The target is a post-transcriptional regulator from Bacillales, or possibly one domain of it: MSEKELMRCIEDLCNIKAEEFRMYGYENVTGEQIWACVSENYRRGWPRLNRLVNDIMSLKANRFMNWLMLSVYKD

The starting binder is a nanobody of 124 residues: QVQLQESGGGLVQAGDSLRLSCAASGRTGFIQASGWFRQAPGKEREFVAGINKNGGSTHYADFVKGRFTISRDNVKNTVYLQMNSLKPEDTAVYYCAAGHLNGILVSPDDADYWGQGTQVTVSS

Backbone model:
Amino acid sequence: MSEKELMRCIEDLCNIKAEEFRMYGYENVTGEQIWACVSENYRRGWPRLNRLVNDIMSLKANRFMNWLMLSVYKD
Amino acid sequence: QVQLQESGGGLVQAGDSLRLSCAASGRTGFIQASGWFRQAPGKEREFVAGINKNGGSTHYADFVKGRFTISRDNVKNTVYLQMNSLKPEDTAVYYCAAGHLNGILVSPDDADYWGQGTQVTVSS
């Protein structure tokens, strides 16, 4: 899988996850925010593909919202 | 899918200041990290400064010694490098870099995108 194909896959998965959270009532969630949250754990580089997919798809709404709140206050 | 364009380089005297700009265009929403690298003739490309999009955390190479400041304008999708107290040894081509992983781009291998570079020349 090329880097371009990988990024397209990641964008699609993150956008799907964002839509899932919006369906549960979490307004203004974007795929970009999902990626910022998930990729925070990858400071040593890209994980294996199956870990990457699992991390995006298993992300819980309360964990994401807690992360988002903390990110805002870091500024 | 992301294009980076540097500007602001030039010829200056030792002790002068320059401000480099790096404008990002294209599908920039999944960019998480940006930074500046430089390469002098006959040397390897080396890290200068990095900035994390989320939270705005910054990191600088040891040789910067407080002389340079990296910053970001998220509305303009532009990253800046303010370079003060320039020295002849700062002479190099300066490259903007960006990446998708959350963190600081300290290694060239972590960058997903590169600009074409802008020349900075500091004469004594």
């Amino acid at each position: 899988m090329s880097e371009k194909e990988l990024m397209r896959c990641i964008e699609d998965l993150c956008n799907i996850k964002a839509e899932e959270f919006r369906m549960y009532g979490y307004e203004n969630v974007t795929g970009e925010q999902i990626w910022a949250c998930v990729s925070e754990n990858y400071r040593r580089g890209w994980p294996r593909l199956n870990r990457l997919v699992n991390d995006i798809m298993s992300l819980k709404a309360n964990r994401f919202m807690n992360w988002l709140m903390l990110s805002v206050y870091k500024d | 899918q992301v294009q980076l364009q540097e500007s602001g380089g030039g010829l200056v005297q030792a002790g002068d200041s320059l401000r480099l700009s790096c404008a990002a265009s294209g599908r920039t929403g999944f960019i998480q990290a940006s930074g500046w690298f430089r390469q002098a003739p006959g040397k390897e490309r080396e890290f200068v400064a990095g900035i994390n999009k989320n939270g705005g955390s910054t990191h600088y190479a040891d040789f910067v010694k407080g002389r340079f400041t990296i910053s970001r304008d998220n509305v303009k999708n532009t990253v800046y490098l303010q370079m003060n107290s320039l020295k002849p040894e700062d002479t190099a081509v300066y490259y903007c870099a960006a990446g998708h992983l959350n963190g600081i781009l300290v290694s060239p291998d972590d960058a997903d995108y590169w600009g074409q570079g802008t020349q900075v020349t500091v004469s004594s």

Residues are numbered sequentially along each chain, not by an antibody convention. All structures here are predicted, and every verdict on binding is computed from them rather than measured.

The site on the target combines two helical stretches, E3 to N15 and G31 to S39, with a loop bearing Y42, R43 and W46. It mixes nonpolar side chains, such as M7 and W35, with the acidic E3, E11 and E32. In the binder's first recognition loop, CDR1, R27 forms a salt bridge with target E11, while F30 and Q32 lie against target W35. CDR2 reaches toward the target's C-terminal end, and CDR3 meets both the helices and the loop. Each step modifies the best design so far, called the current lead.

The first step makes the substitution L101A in CDR3, and its predicted effect on binding is about neutral. Leucine rests against target W35, Y42, G45 and W46, whereas alanine reaches only Y42. Elsewhere, binder K53 gains a salt bridge to target E32, and binder N54 loses a hydrogen bond to target S71. Either these changes offset one another or the leucine contributes less than its contacts suggest. The starting design remains the current lead.

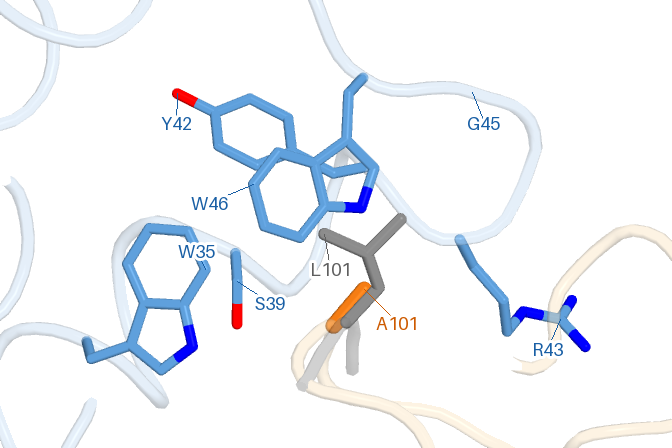
L101A beside target W35, Y42, G45 and W46, with the old side chain in gray, the new one in orange and target residues in blue. Here and below, any dashes link polar atoms that lie close in one sampled model; the text goes by what most predictions agree on, which may be fewer bonds.

If the binder is edited by D112G, also in CDR3, it is predicted to bind more strongly. The aspartate places its negative charge close to that of target E3, while glycine has no side chain and only grazes that residue. Relief of charge repulsion is the likely benefit, and it comes even though binder L101 loses contact with target W35. D112G is carried forward.

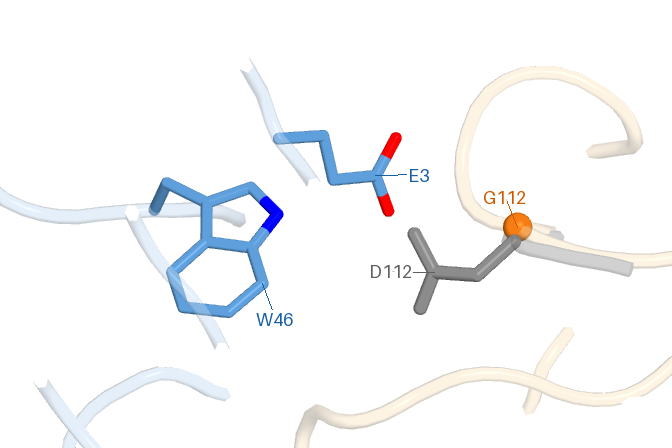
D112G, shown with target E3 and W46.

The binder with F30I in CDR1 is a far weaker predicted hit than the current lead. The phenylalanine ring sits between the two helical stretches, touching target M7, E11, C14, G31, E32 and W35. With isoleucine, the binder cannot be placed reliably on the target. Both side chains are hydrophobic, so the site appears to need something more specific, probably a broad, flat ring. F30 stays.

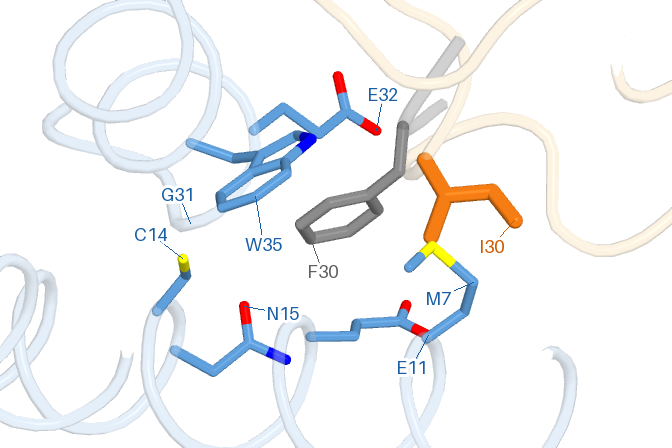
F30I among target M7, E11, C14, G31, E32 and W35.

The predicted affinity conferred by N102P in CDR3 far exceeds that of the current lead. Asparagine lies against target S39 and E40. Proline keeps both contacts and adds target R43, while binder L101 regains target W35. Because its ring restricts backbone rotation, proline may hold CDR3 in a shape that fits where the target's helix gives way to a loop. N102P joins D112G in the current lead.

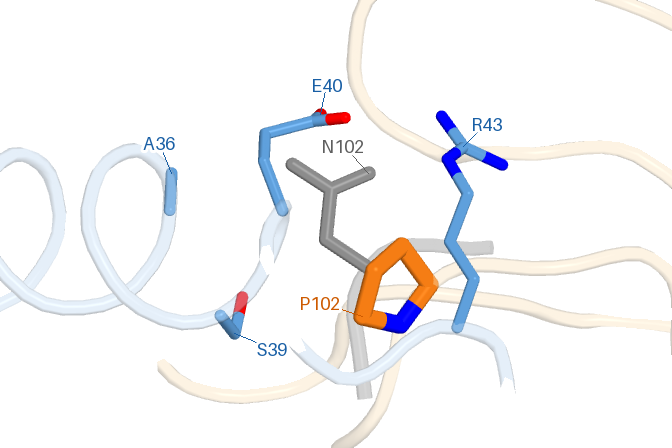
N102P beside target A36, S39, E40 and R43.

The next step tries H100F in CDR3, and in the prediction this mutant looks like a setback. Histidine touches target M7 and W46 and makes a backbone hydrogen bond to target W35. Phenylalanine preserves these interactions and adds packing against target I10, E11 and W35. Binder Y113 also gains target M7, although binder L101 loses target W35. The contacts do not readily explain the decline, and the substitution is set aside.

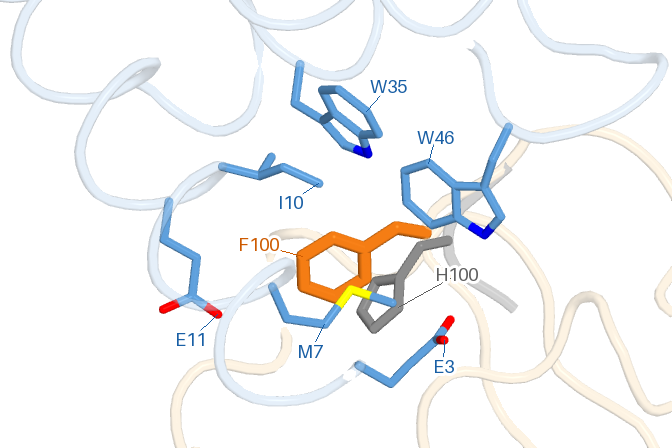
H100F among target M7, I10, E11, W35 and W46.

The variant combining Q32R in CDR1, N54S in CDR2, and H100F and L105R in CDR3 is expected to bind more tightly than the current lead. R32 lies against target W35 and A36, as glutamine does. S54 exchanges the asparagine's glancing contacts with target A36 and W67 for packing against target D75. F100 again adds target I10, E11 and W35, with the same shifts at binder L101 and Y113. Neither residue at position 105 makes a lasting contact.

The two arginines may complement the acidic site from a distance, and the small, polar serine may suit target D75. No single substitution can be credited, however, and H100F alone is predicted to be unfavorable. All four enter the current lead together.

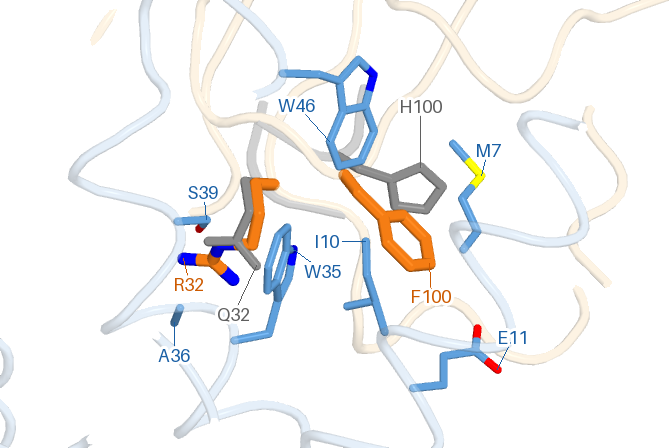
H100F and Q32R, shown with target M7, I10, E11, W35, A36 and W46.

The predicted effect of F30V on binding is strongly negative. In the current lead, this CDR1 ring spans target E11, C14, G31, E32 and W35, but the valine variant yields no dependable model of the complex. Valine is shorter than isoleucine and likewise branches next to the backbone, so it presumably also fails to fill the space between the helices. The current lead is unchanged.

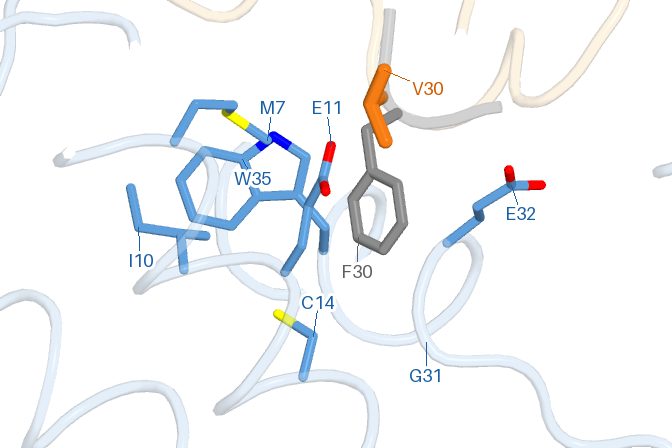
F30V among target E11, C14, G31, E32 and W35.

If the binder receives G29L and R32Y in CDR1 together with P102V and A111D in CDR3, it is predicted to bind far less strongly. Beforehand, R32 rests on target W35 and A36, and P102 on target S39, Y42 and R43, while G29 and A111 only brush target E32 and E3, respectively. Afterward, the binder's position is uncertain. Losing proline could loosen CDR3, and D111 could restore repulsion with target E3, but the causes cannot be separated. None of these substitutions is kept.

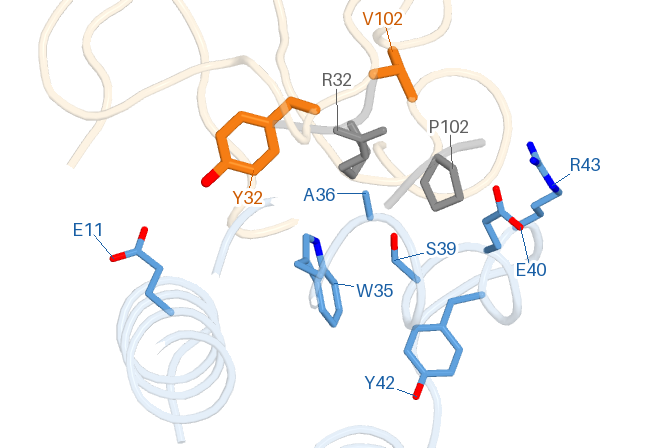
P102V and R32Y near target W35, A36, S39, Y42 and R43, with the variant laid onto the earlier design's pose.

The binder with Y113F in CDR3 is a predicted hit comparable to the current lead. Tyrosine and phenylalanine both lean on target M7. They differ only by a hydroxyl group, which suggests that the ring makes the contact with methionine and the hydroxyl adds little. The current lead retains Y113.

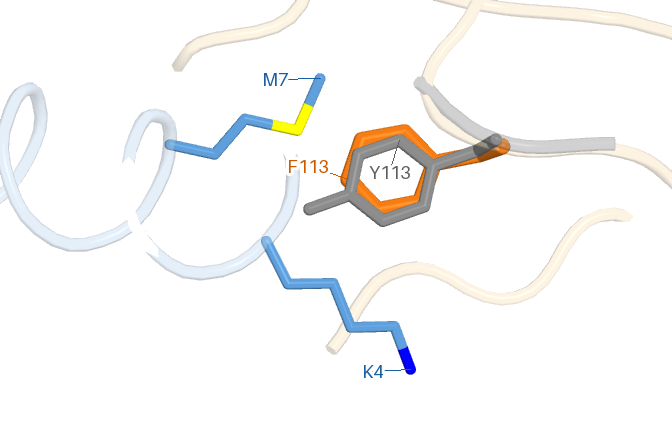
Y113F beside target K4 and M7.

The computed affinity conferred by F30I, now tried in a changed background, falls far below that of the current lead. The ring's contacts with target E11, C14, G31, E32 and W35 again give way to an unresolved binding mode. The substitutions adopted since the earlier attempt apparently do not compensate for its loss, and F30 is retained.

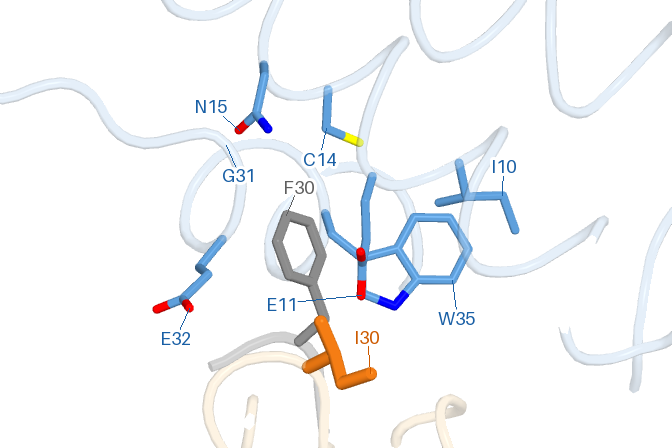
F30I, shown with target I10, E11, C14, G31, E32 and W35.

The R32T mutant in CDR1 looks, in the prediction, like a large setback. Arginine lies along target W35 and A36, whereas threonine only skims target W35 and S39. An arginine side chain offers a long hydrocarbon stem and a flat, charged tip, both suitable partners for tryptophan. Threonine is probably too short to cover the same surface, and it is not adopted.

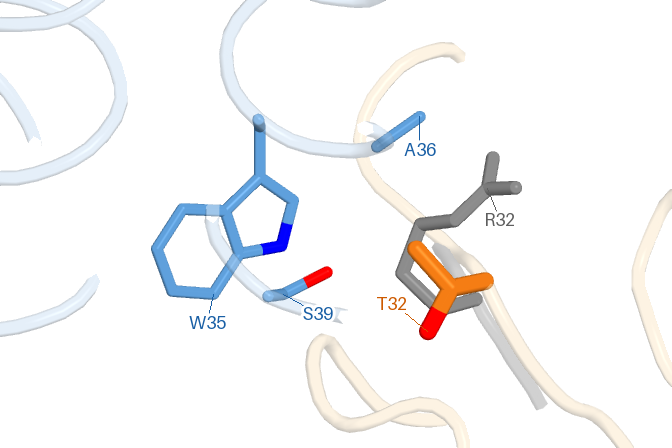
R32T beside target W35, A36 and S39.

The F30H variant is expected to bind much less tightly than the current lead. Histidine keeps a flat ring at the position facing target E11, C14, G31, E32 and W35, yet no trustworthy arrangement of the complex emerges. Its ring is smaller and more polar than that of phenylalanine. Taken with the isoleucine and valine results, this suggests that size, flatness and nonpolar character are needed together. F30 remains.

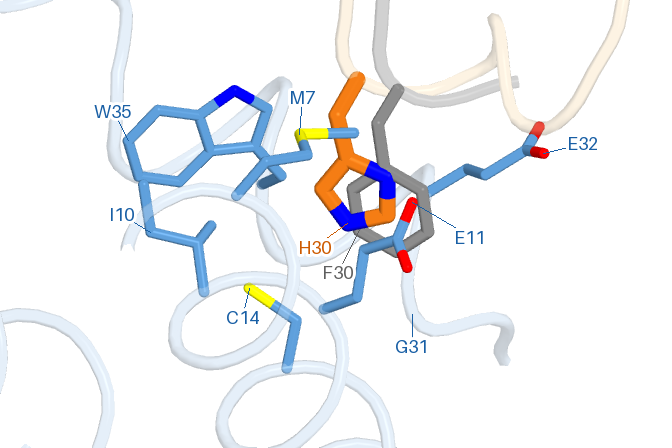
F30H among target E11, C14, G31, E32 and W35.

The predicted effect of I104P in CDR3 on binding is positive. Neither isoleucine nor proline holds a consistent contact with the target, but the neighboring binder residue G103 gains a backbone hydrogen bond to target R43. The proline plausibly acts through loop shape, orienting the adjacent backbone toward its partner. A residue can therefore matter without lying in the interface itself. I104P is carried forward.

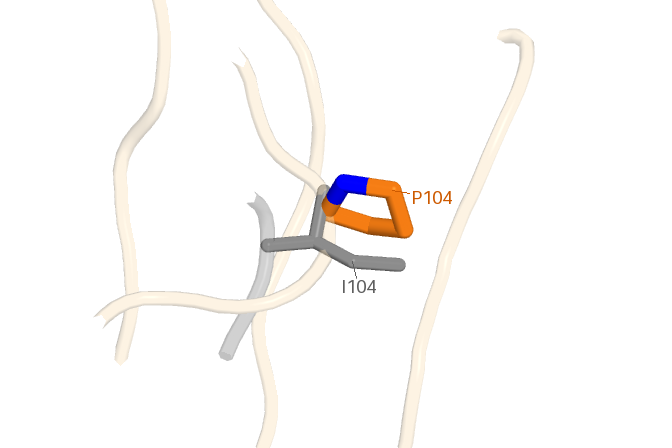
I104P, with no target residue close enough to be drawn.

If the binder is edited by R32V, it is predicted to bind less strongly. The arginine's packing against target W35 and A36 shrinks to marginal contact with these residues and target S39. Valine resembles threonine in shape but is nonpolar, so the hydroxyl of threonine is unlikely to be the whole difficulty at this position. Both lack the reach and charge of arginine, which is kept.

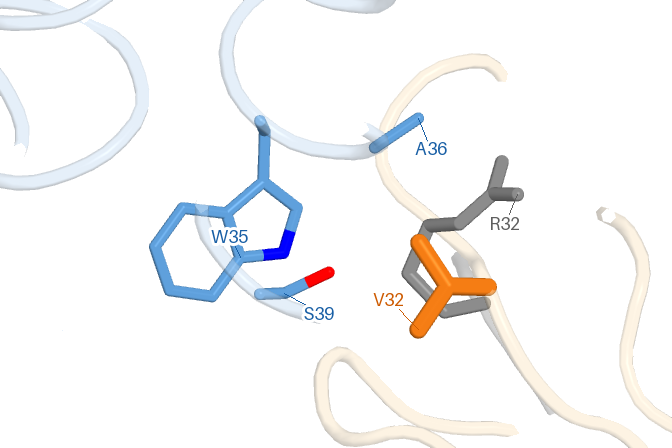
R32V beside target W35, A36 and S39.

The binder with R32I is a much weaker predicted hit than the current lead. Isoleucine does maintain contact with target W35 and A36, but the backbone hydrogen bond from binder G103 to target R43 disappears. Touching the same residues is evidently insufficient. Threonine, valine and isoleucine are all uncharged and branched at the beta carbon, so the position may prefer a flexible stem, a positive charge or both. R32 stays.

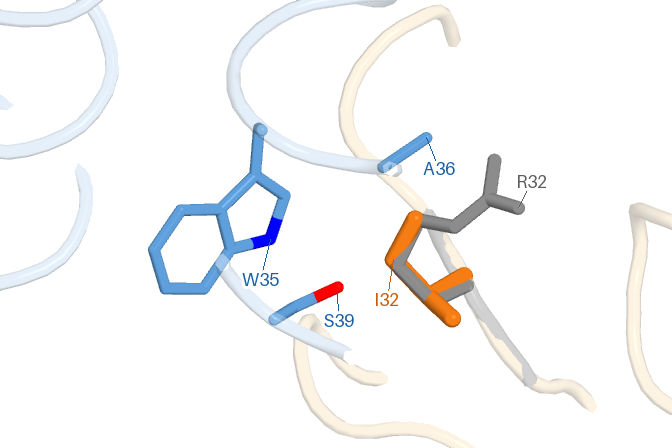
R32I beside target W35, A36 and S39.

The modelled affinity conferred by P102L trails that of the current lead by a wide margin. Proline fits against target S39, Y42 and R43. Leucine, although larger, makes only slight contact with Y42 and R43, and binder G103 loses its hydrogen bond to target R43. This supports the inference that proline outperforms both asparagine and leucine by shaping the CDR3 backbone. P102 is retained.

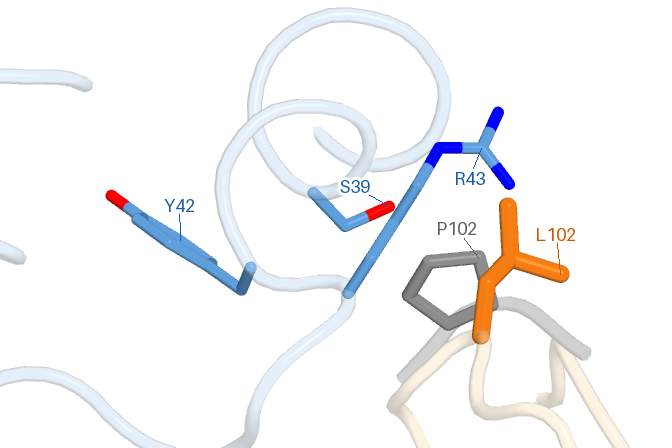
P102L beside target S39, Y42 and R43.

The mutant carrying F30N in CDR1, S54A in CDR2, and A111T and Y113M in CDR3 looks like a large loss in predicted binding. Its placement is too uncertain for new contacts to be assigned. It gives up the ring between the target's helices, the serine that by now hydrogen-bonds to target D75, and the ring against target M7, and it enlarges a side chain near target E3. Earlier steps make F30N the main suspect, although it is not tested alone. The current lead stands.

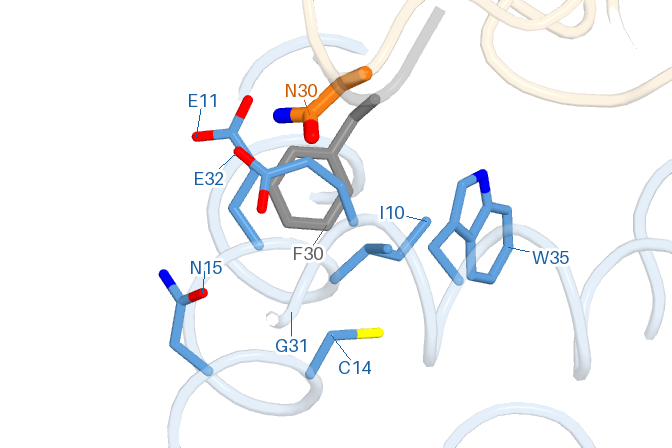
F30N near target E11, C14, G31, E32 and W35, with the variant laid onto the earlier design's pose.

The variant with R27N and F30I in CDR1, S54N in CDR2 and D109P in CDR3 is expected to bind far less tightly than the current lead. Before the change, R27 pairs with target E11, F30 sits between the helices, S54 bonds to target D75 and D109 grazes target E3. After it, no reliable complex is obtained. F30I alone produces such a result in two earlier backgrounds and could account for this one, so little is learned about the other three substitutions. The variant is discarded.

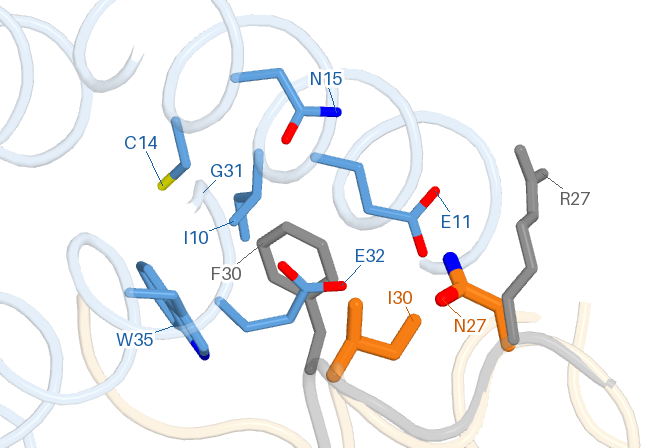
F30I and R27N near target E11, C14, N15, E32 and W35, with the variant laid onto the earlier design's pose.

The best design overall is the lead established by I104P, which carries Q32R, N54S, H100F, N102P, I104P, L105R and D112G. It is predicted to bind far better than the starting nanobody, and its interface is modelled with confidence.

Its sequence is: QVQLQESGGGLVQAGDSLRLSCAASGRTGFIRASGWFRQAPGKEREFVAGINKSGGSTHYADFVKGRFTISRDNVKNTVYLQMNSLKPEDTAVYYCAAGFLPGPRVSPDDAGYWGQGTQVTVSS

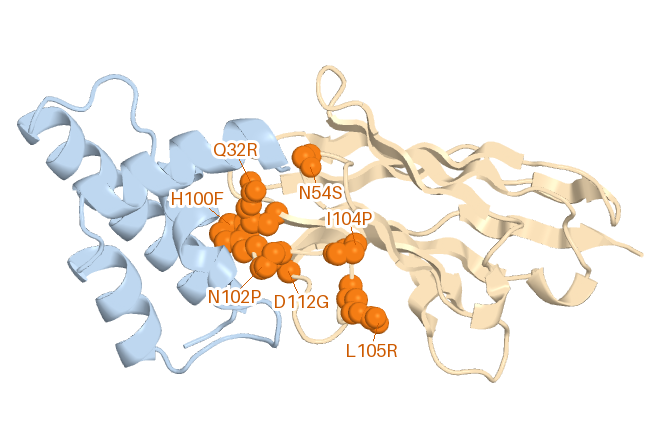
The whole final complex, with the target in pale blue, the binder in pale orange and the side chains that differ from the start as orange spheres.

For this target, the predictions favor a large, nonpolar aromatic ring at binder position 30, seated among target E11, C14, G31, E32 and W35. They favor the long, positively charged arginine at position 32, against target W35 and A36. In CDR3 they favor proline at 102, against target S39, Y42 and R43, and proline at 104, with the intervening G103 backbone bonded to target R43.

Around this core, binder R27 pairs with target E11, S54 bonds to target D75, D110 touches target W46, and F100 covers the target surface around M7, I10 and W35, although no individual benefit is established for these residues. Position 101 tolerates alanine in the starting design, and position 113 accepts either tyrosine or phenylalanine. The predictions argue against aliphatic or polar replacements at 30, beta-branched residues at 32, loss of the proline at 102, and a negative charge at 112 beside target E3.